Target, Ecotin-like protein 2 from Trypanosoma brucei brucei: MTDRPPTLADFKAPYPEPGPDQTCCIILLEEKPDEEENYRVELIPGRVMEDGLATGTVSGVVREEVIHGWGYSYYVVEMEPLVTTRRSIRSFHRPTRFVPVPTKHFIRYNSQLPVVVYLPHNTELRYRVWTPIDMQKVEPTEPEGLLKIEERAG

Starting nanobody (VHH): QLQLVESGGGLVQAGGSMRLSCAASGTSDYASVGWHRQAPGKQRELVAKIILGFILYDDSVKGRFTISRDNTKNTVYLQMNSLKVEDTAVYYCAASLHSDPGKLYWGQGTQVTVSS

A model of the two together, with the target as the first chain:
Amino acid sequence: MTDRPPTLADFKAPYPEPGPDQTCCIILLEEKPDEEENYRVELIPGRVMEDGLATGTVSGVVREEVIHGWGYSYYVVEMEPLVTTRRSIRSFHRPTRFVPVPTKHFIRYNSQLPVVVYLPHNTELRYRVWTPIDMQKVEPTEPEGLLKIEERAG
Amino acid sequence: QLQLVESGGGLVQAGGSMRLSCAASGTSDYASVGWHRQAPGKQRELVAKIILGFILYDDSVKGRFTISRDNTKNTVYLQMNSLKVEDTAVYYCAASLHSDPGKLYWGQGTQVTVSS
């Protein structure tokens, strides 16, 4: 679609400037039919860590905020400090991997606005698009024996 | 209530140029506005749009088409240069409002036919 990733300055809306400990990510979603009804976006903040190194948890939240006076949402990721359990760790040749925050954070699918997400440093943002399969009707159960009616042979 | 009316379509020879216009009645307070097209037997596809002033183009038209907006006339234009036969389609204007940016309003469409 474009040759370069967008920046906040590209949009004519007063998204706040990131703080000194923040970076900003912008997602431009592909248009989809009936997108608000048929799709959801999962925002997946996390940390890139050496495999087998960390014994602590990755924890964080995604807050939805609104541009004051405008009504457009933006999202702020807050990460807890990395917590390690006390143990010996030796340095080896280890691959890195992305460790996501375990709680899922969903937002509406809207391709007509940018998805603007503010992250702490040392945090990576990924995302995934979800769609429901179908809607199923649930019939009420009937108590046993209440509807068993026998007709008389005449 | 947003009504969009396209104009400027027609027949043009390959290599030629054409400008489409989309006039809006009602508010001009868009979150997004742009152009889509639908060729016979194909799904409607994005051509170009403006999201809060940021311009996006489909790769197939980049460098040949230019979207622009005249806020004083409530009008959005699509300048199409170096037209190809595969650009033949019905072109639709679409816009969303700040109040409900997930809902697109569509114009009636204007036919563009590019002959060799």

The site is mostly loops: the target's N-terminal stretch around F11, its L28 to E31 segment and its S111 to P114 segment, plus Y72 on a strand. The starting binder lays CDR2 residues I51, L52, F54 and L56 against largely hydrophobic surface, meets target E31 with H36 and K49, and reaches target Y72, Q112 and L113 with CDR3. Numbering is sequential along each chain, with no antibody scheme. Every structure and outcome here comes from prediction rather than measurement.

The first variant combines I51L, H98R and L104K, and is expected to be a slightly stronger binder. Where I51 touches only target L113, leucine also reaches Q112 and P114. R98 keeps the histidine's packing against target Y72, adds W70 and hydrogen bonds to the G69 backbone. K104 stays against target Q112 and gains a salt bridge to E31. Any of the three could be responsible, and together they become the working design.

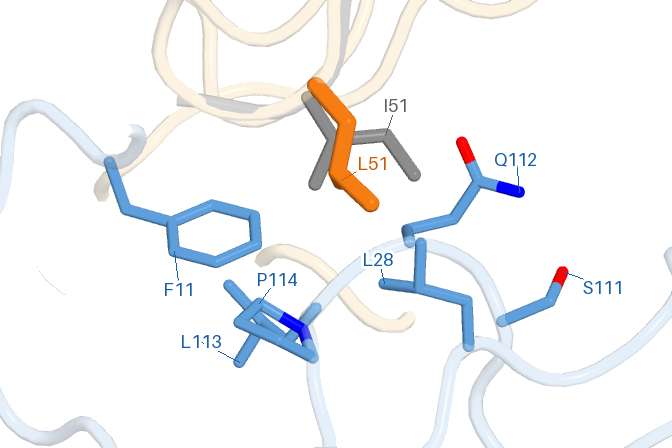
I51L beside target Q112, L113 and P114, with the old side chain gray, the new one orange and target residues blue. Here and below, any dashes link polar atoms that lie close in one sampled model; the text goes by what most predictions agree on, which may be fewer bonds.

With A31L and L51V, the expectation is a much weaker binder. L31 in CDR1 gains packing against target Y72, Q112 and L113, but the shorter V51 only grazes the target's Q112 to P114 stretch, and binder S32 and L52 lose contacts there too. Added bulk beside lost reach may unseat this patch. Neither swap is kept.

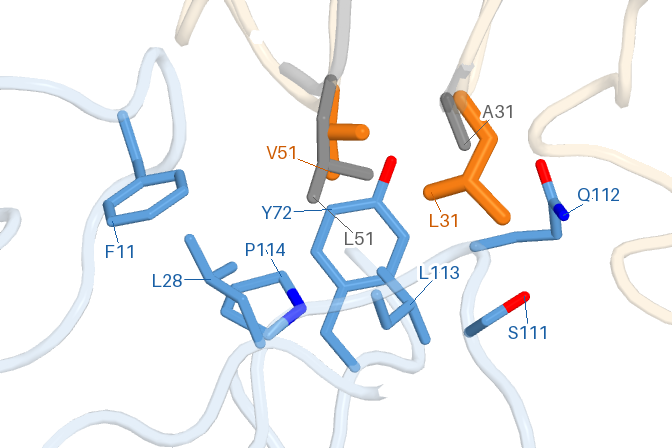
L51V and A31L with target Y72, Q112, L113 and P114.

S96A, K103R and K104L together leave expected binding about the same. A96 rests against target Q112 as serine does, and binder position 103 has no steady contact either way. L104 gives up the salt bridge to target E31, a loss that other changes may offset. The working design stands.

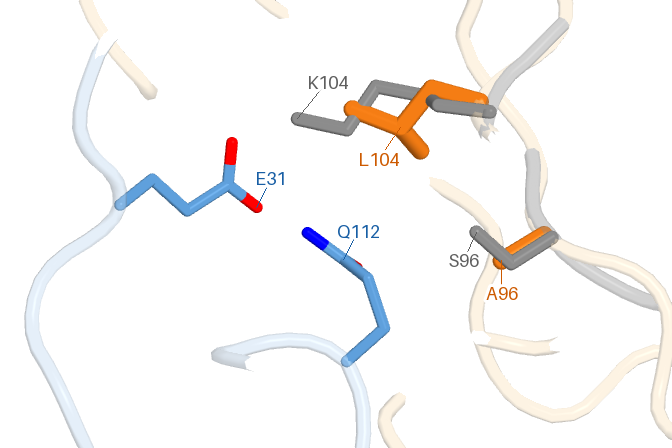
K104L and S96A with target E31 and Q112.

A variant carrying D29E, F54L and K104L is also expected to bind about as well as the working design, and is not adopted. Binder position 29 makes no steady contact. L54 holds target D10 and F11 but loses the ring's reach to T2, P6 and L28, and L104 again lacks the salt bridge. The contacts don't explain why these losses cost so little.

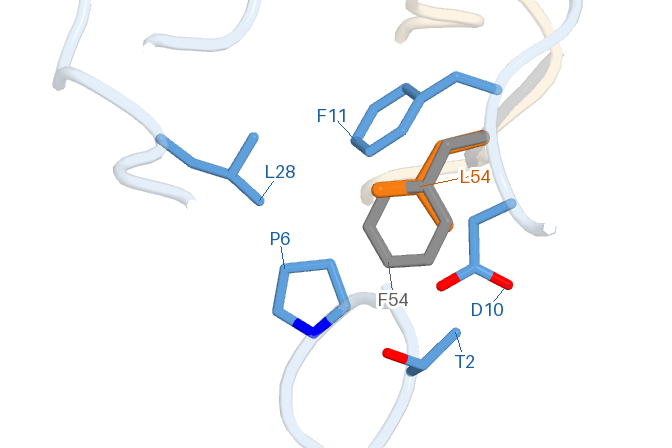
F54L among target T2, P6, D10, F11 and L28.

Combining F54S, Y57W and R98I gives what is expected to be a much weaker binder. S54 hydrogen bonds to the target's D10 backbone and still touches F11, but offers little hydrophobic surface. I98 keeps target W70 and Y72 while losing the G69 bond, and W57, like tyrosine, only brushes target M1. Stripping down position 54 is a plausible cause, though it is not isolated. All three are dropped.

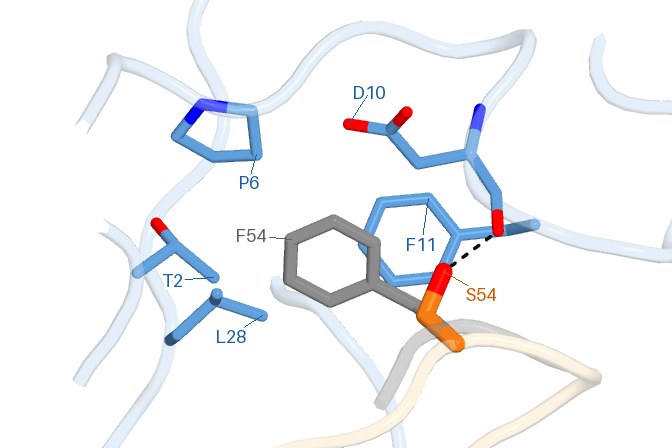
F54S among target T2, P6, D10, F11 and L28.

F54L, G102S and K104L are expected to make a weaker binder. S102 gains a hydrogen bond to target E36, but position 54 covers less surface, position 104 loses its salt bridge, and binder D59 sits near the like-charged target D3. The new bond apparently cannot make up the difference, so the variant is set aside.

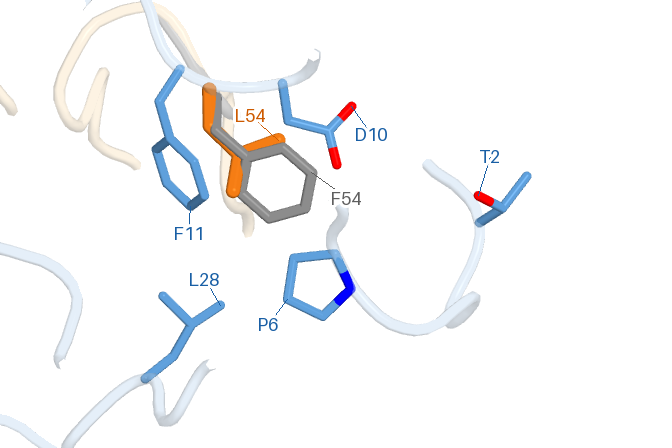
F54L near target P6, D10, F11 and L28.

Pairing Y57M with S96N brings no clear change in expected binding. Position 57 goes from grazing target M1 to no steady contact, and N96 lies against target Q112 much as serine does. Neither gains a partner, and neither is carried forward.

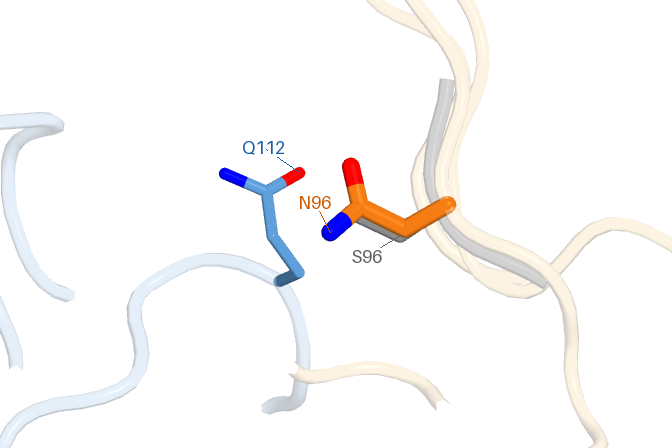
S96N next to target Q112.

R98Q with K104L is expected to be a weaker binder. Glutamine retains packing against target Y72 but loses W70 and the hydrogen bonds to G69 and Y72. With the bridge from 104 to target E31 also gone, CDR3 probably loosens at two points. The working design keeps R98 and K104.

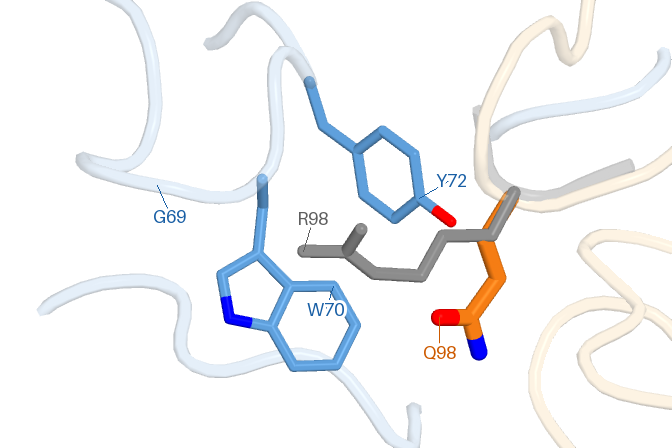
R98Q with target G69, W70 and Y72.

For A31V plus R98T, a weaker binder is again expected. V31 adds packing against target Y72 and L113, while the short T98 hardly reaches Y72 and loses target G69 and W70 altogether. That loss may outweigh anything valine adds, and the pair is discarded.

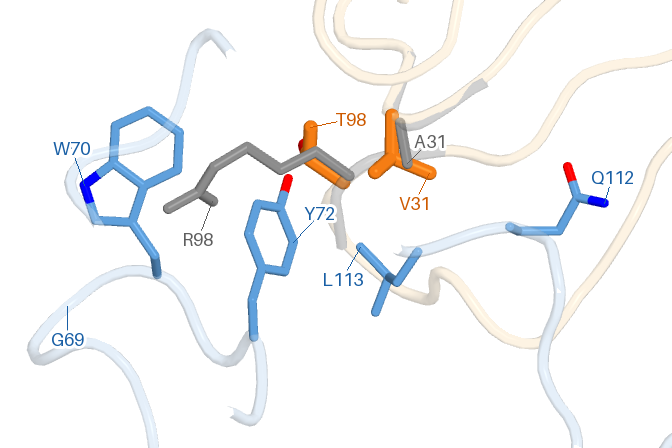
A31V and R98T with target G69, W70, Y72 and L113.

Swapping in K103R and K104L yields an expected weaker binder, which is not kept. R103 finds no steady partner, so the missing salt bridge to target E31 is the likelier cause. The earlier variant with these two swaps plus S96A holds level, suggesting that alanine at 96 helps in that setting.

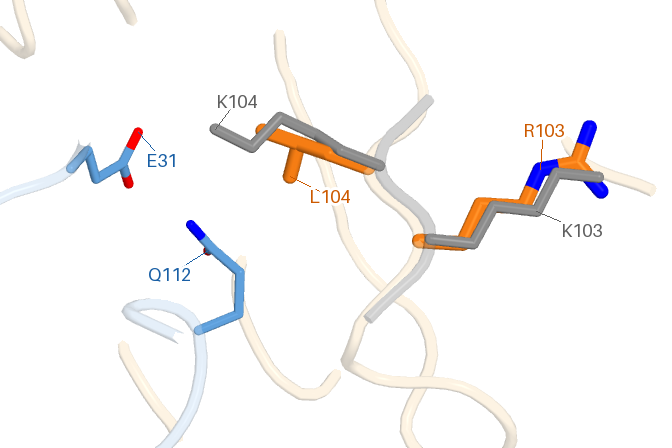
K104L and K103R with target E31 and Q112.

F54L alongside K103R is expected to be neither a stronger nor a weaker binder. Leucine again keeps only target D10 and F11, and R103 makes no steady contact. The aromatic ring at 54 looks dispensable if a sizeable hydrophobic side chain replaces it. The working design is unchanged.

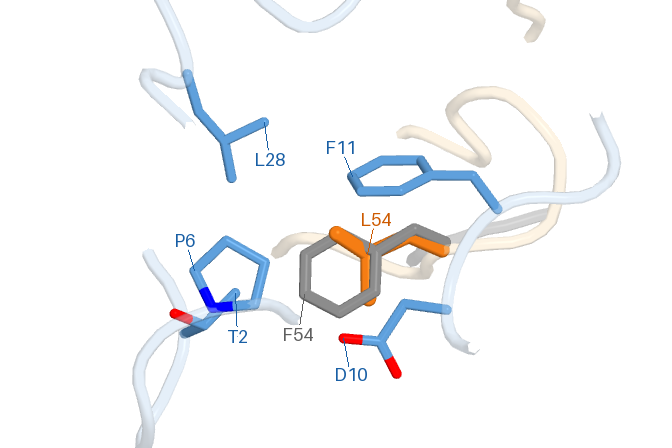
F54L with target T2, P6, D10, F11 and L28.

I55P and G102S produce what is expected to be a slightly stronger binder, and both enter the working design. Position 55 has no steady contact before or after, and S102, like glycine, only skims target E36 and N110. Elsewhere, binder K49 gains packing against target E31, while F54 loses target L28. Proline might stiffen CDR2, but the contacts offer no clear explanation.

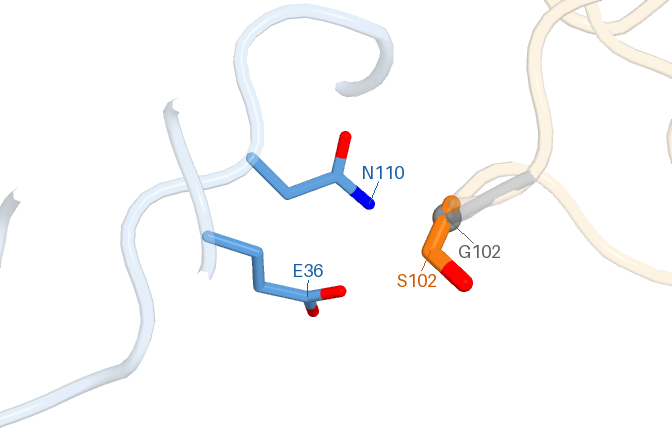
G102S near target E36 and N110.

On that background, F54L, L97P and K103R are expected to give a slightly stronger binder, and all three are kept. L54 gives up target P6 while holding D10 and F11, and positions 97 and 103 have no steady contacts in either form. Since F54L with K103R is neutral earlier, P97 may help by shaping CDR3, but the background has changed too, so the credit is uncertain.

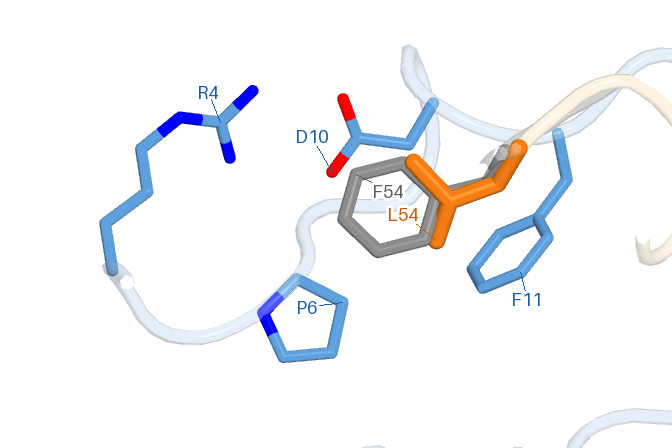
F54L with target R4, P6, D10 and F11.

The variant with L52I, R98M and S102E is expected to be a weaker binder. I52 keeps the backbone hydrogen bond to target K12 but trades packing against L113 for K12. M98 still lies against target W70 and Y72, without its backbone bond to Y72. At 102, a hydrogen bond that serine makes to target E36 in this comparison gives way to two neighboring negative charges, although glutamate also gains a salt bridge to target R108. Each swap has a plausible cost, and none is retained.

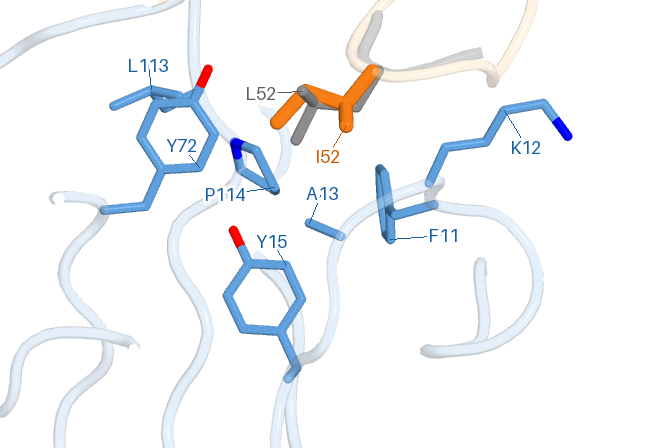
L52I among target F11, K12, Y72, L113 and P114.

With D29E and S96A, the design is expected to be a stronger binder, and this becomes the working design. Position 29 still has no steady contact, A96 keeps serine's packing against target Q112, and binder R98 loses its packing against target Y72. These contacts don't explain the gain. It agrees with the earlier hint about alanine, though E29 may contribute.

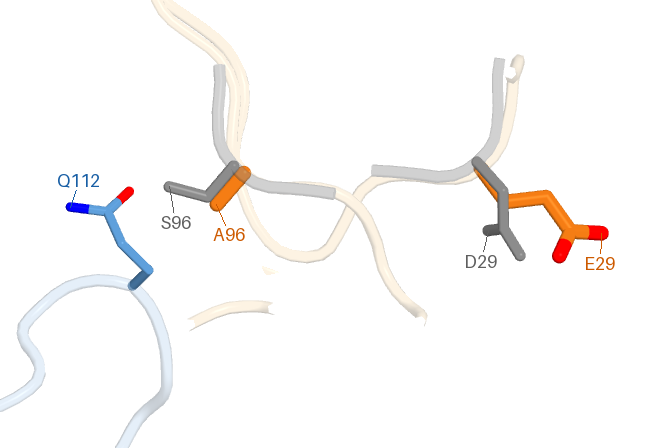
S96A and D29E with target Q112.

A96S and R98H restore two starting residues, and expected binding stays about level. S96 adds a hydrogen bond to target Q112. H98 packs against target W70 and Y72 and hydrogen bonds to Y72 through its side chain in place of its backbone. Histidine seems a workable alternative here, but the pair is not adopted.

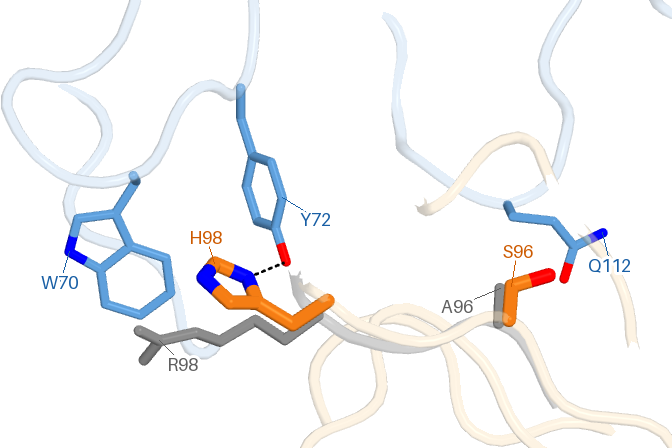
R98H and A96S with target W70, Y72 and Q112.

The best design overall carries D29E, I51L, F54L, I55P, S96A, L97P, H98R, G102S, K103R and L104K. It is expected to be a much stronger binder than the start, and its interface is predicted with confidence.

Final sequence: QLQLVESGGGLVQAGGSMRLSCAASGTSEYASVGWHRQAPGKQRELVAKILLGLPLYDDSVKGRFTISRDNTKNTVYLQMNSLKVEDTAVYYCAAAPRSDPSRKYWGQGTQVTVSS

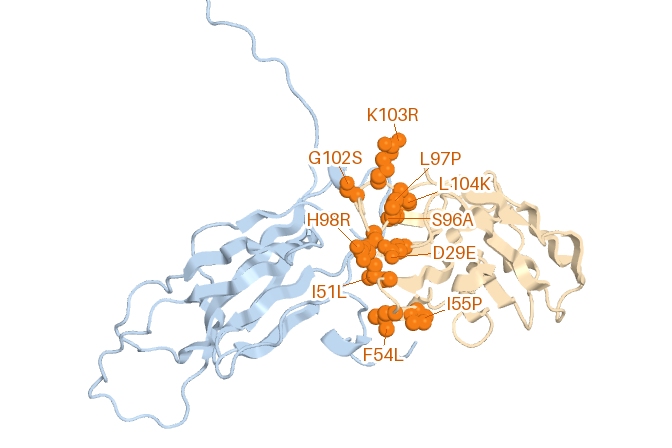
The whole final complex, with the target pale blue, the binder pale orange and side chains that differ from the start as orange spheres.

Against this target, the predictions favor a hydrophobic CDR2, with leucine at 51 against target Q112 to P114, leucine at 52 among target F11, Y72, L113 and P114, and leucine or phenylalanine at 54 over target D10 and F11. They favor polar and positive partners for the target's acids: binder H36, K49 and K104 around E31, and binder K62 at D3. In CDR3, arginine or histidine at 98 suits target W70 and Y72, and alanine at 96 suits target Q112. Prolines at 55 and 97 accompany slight gains without steady contacts of their own.

Be wary of leucine at 104, since no variant restoring it improves. The other warnings also come from combined swaps: larger residues at 31, valine at 51, isoleucine at 52, serine at 54, glutamate at 102 beside target E36, and isoleucine, glutamine, threonine or methionine at 98 all appear only in variants expected to be weaker binders.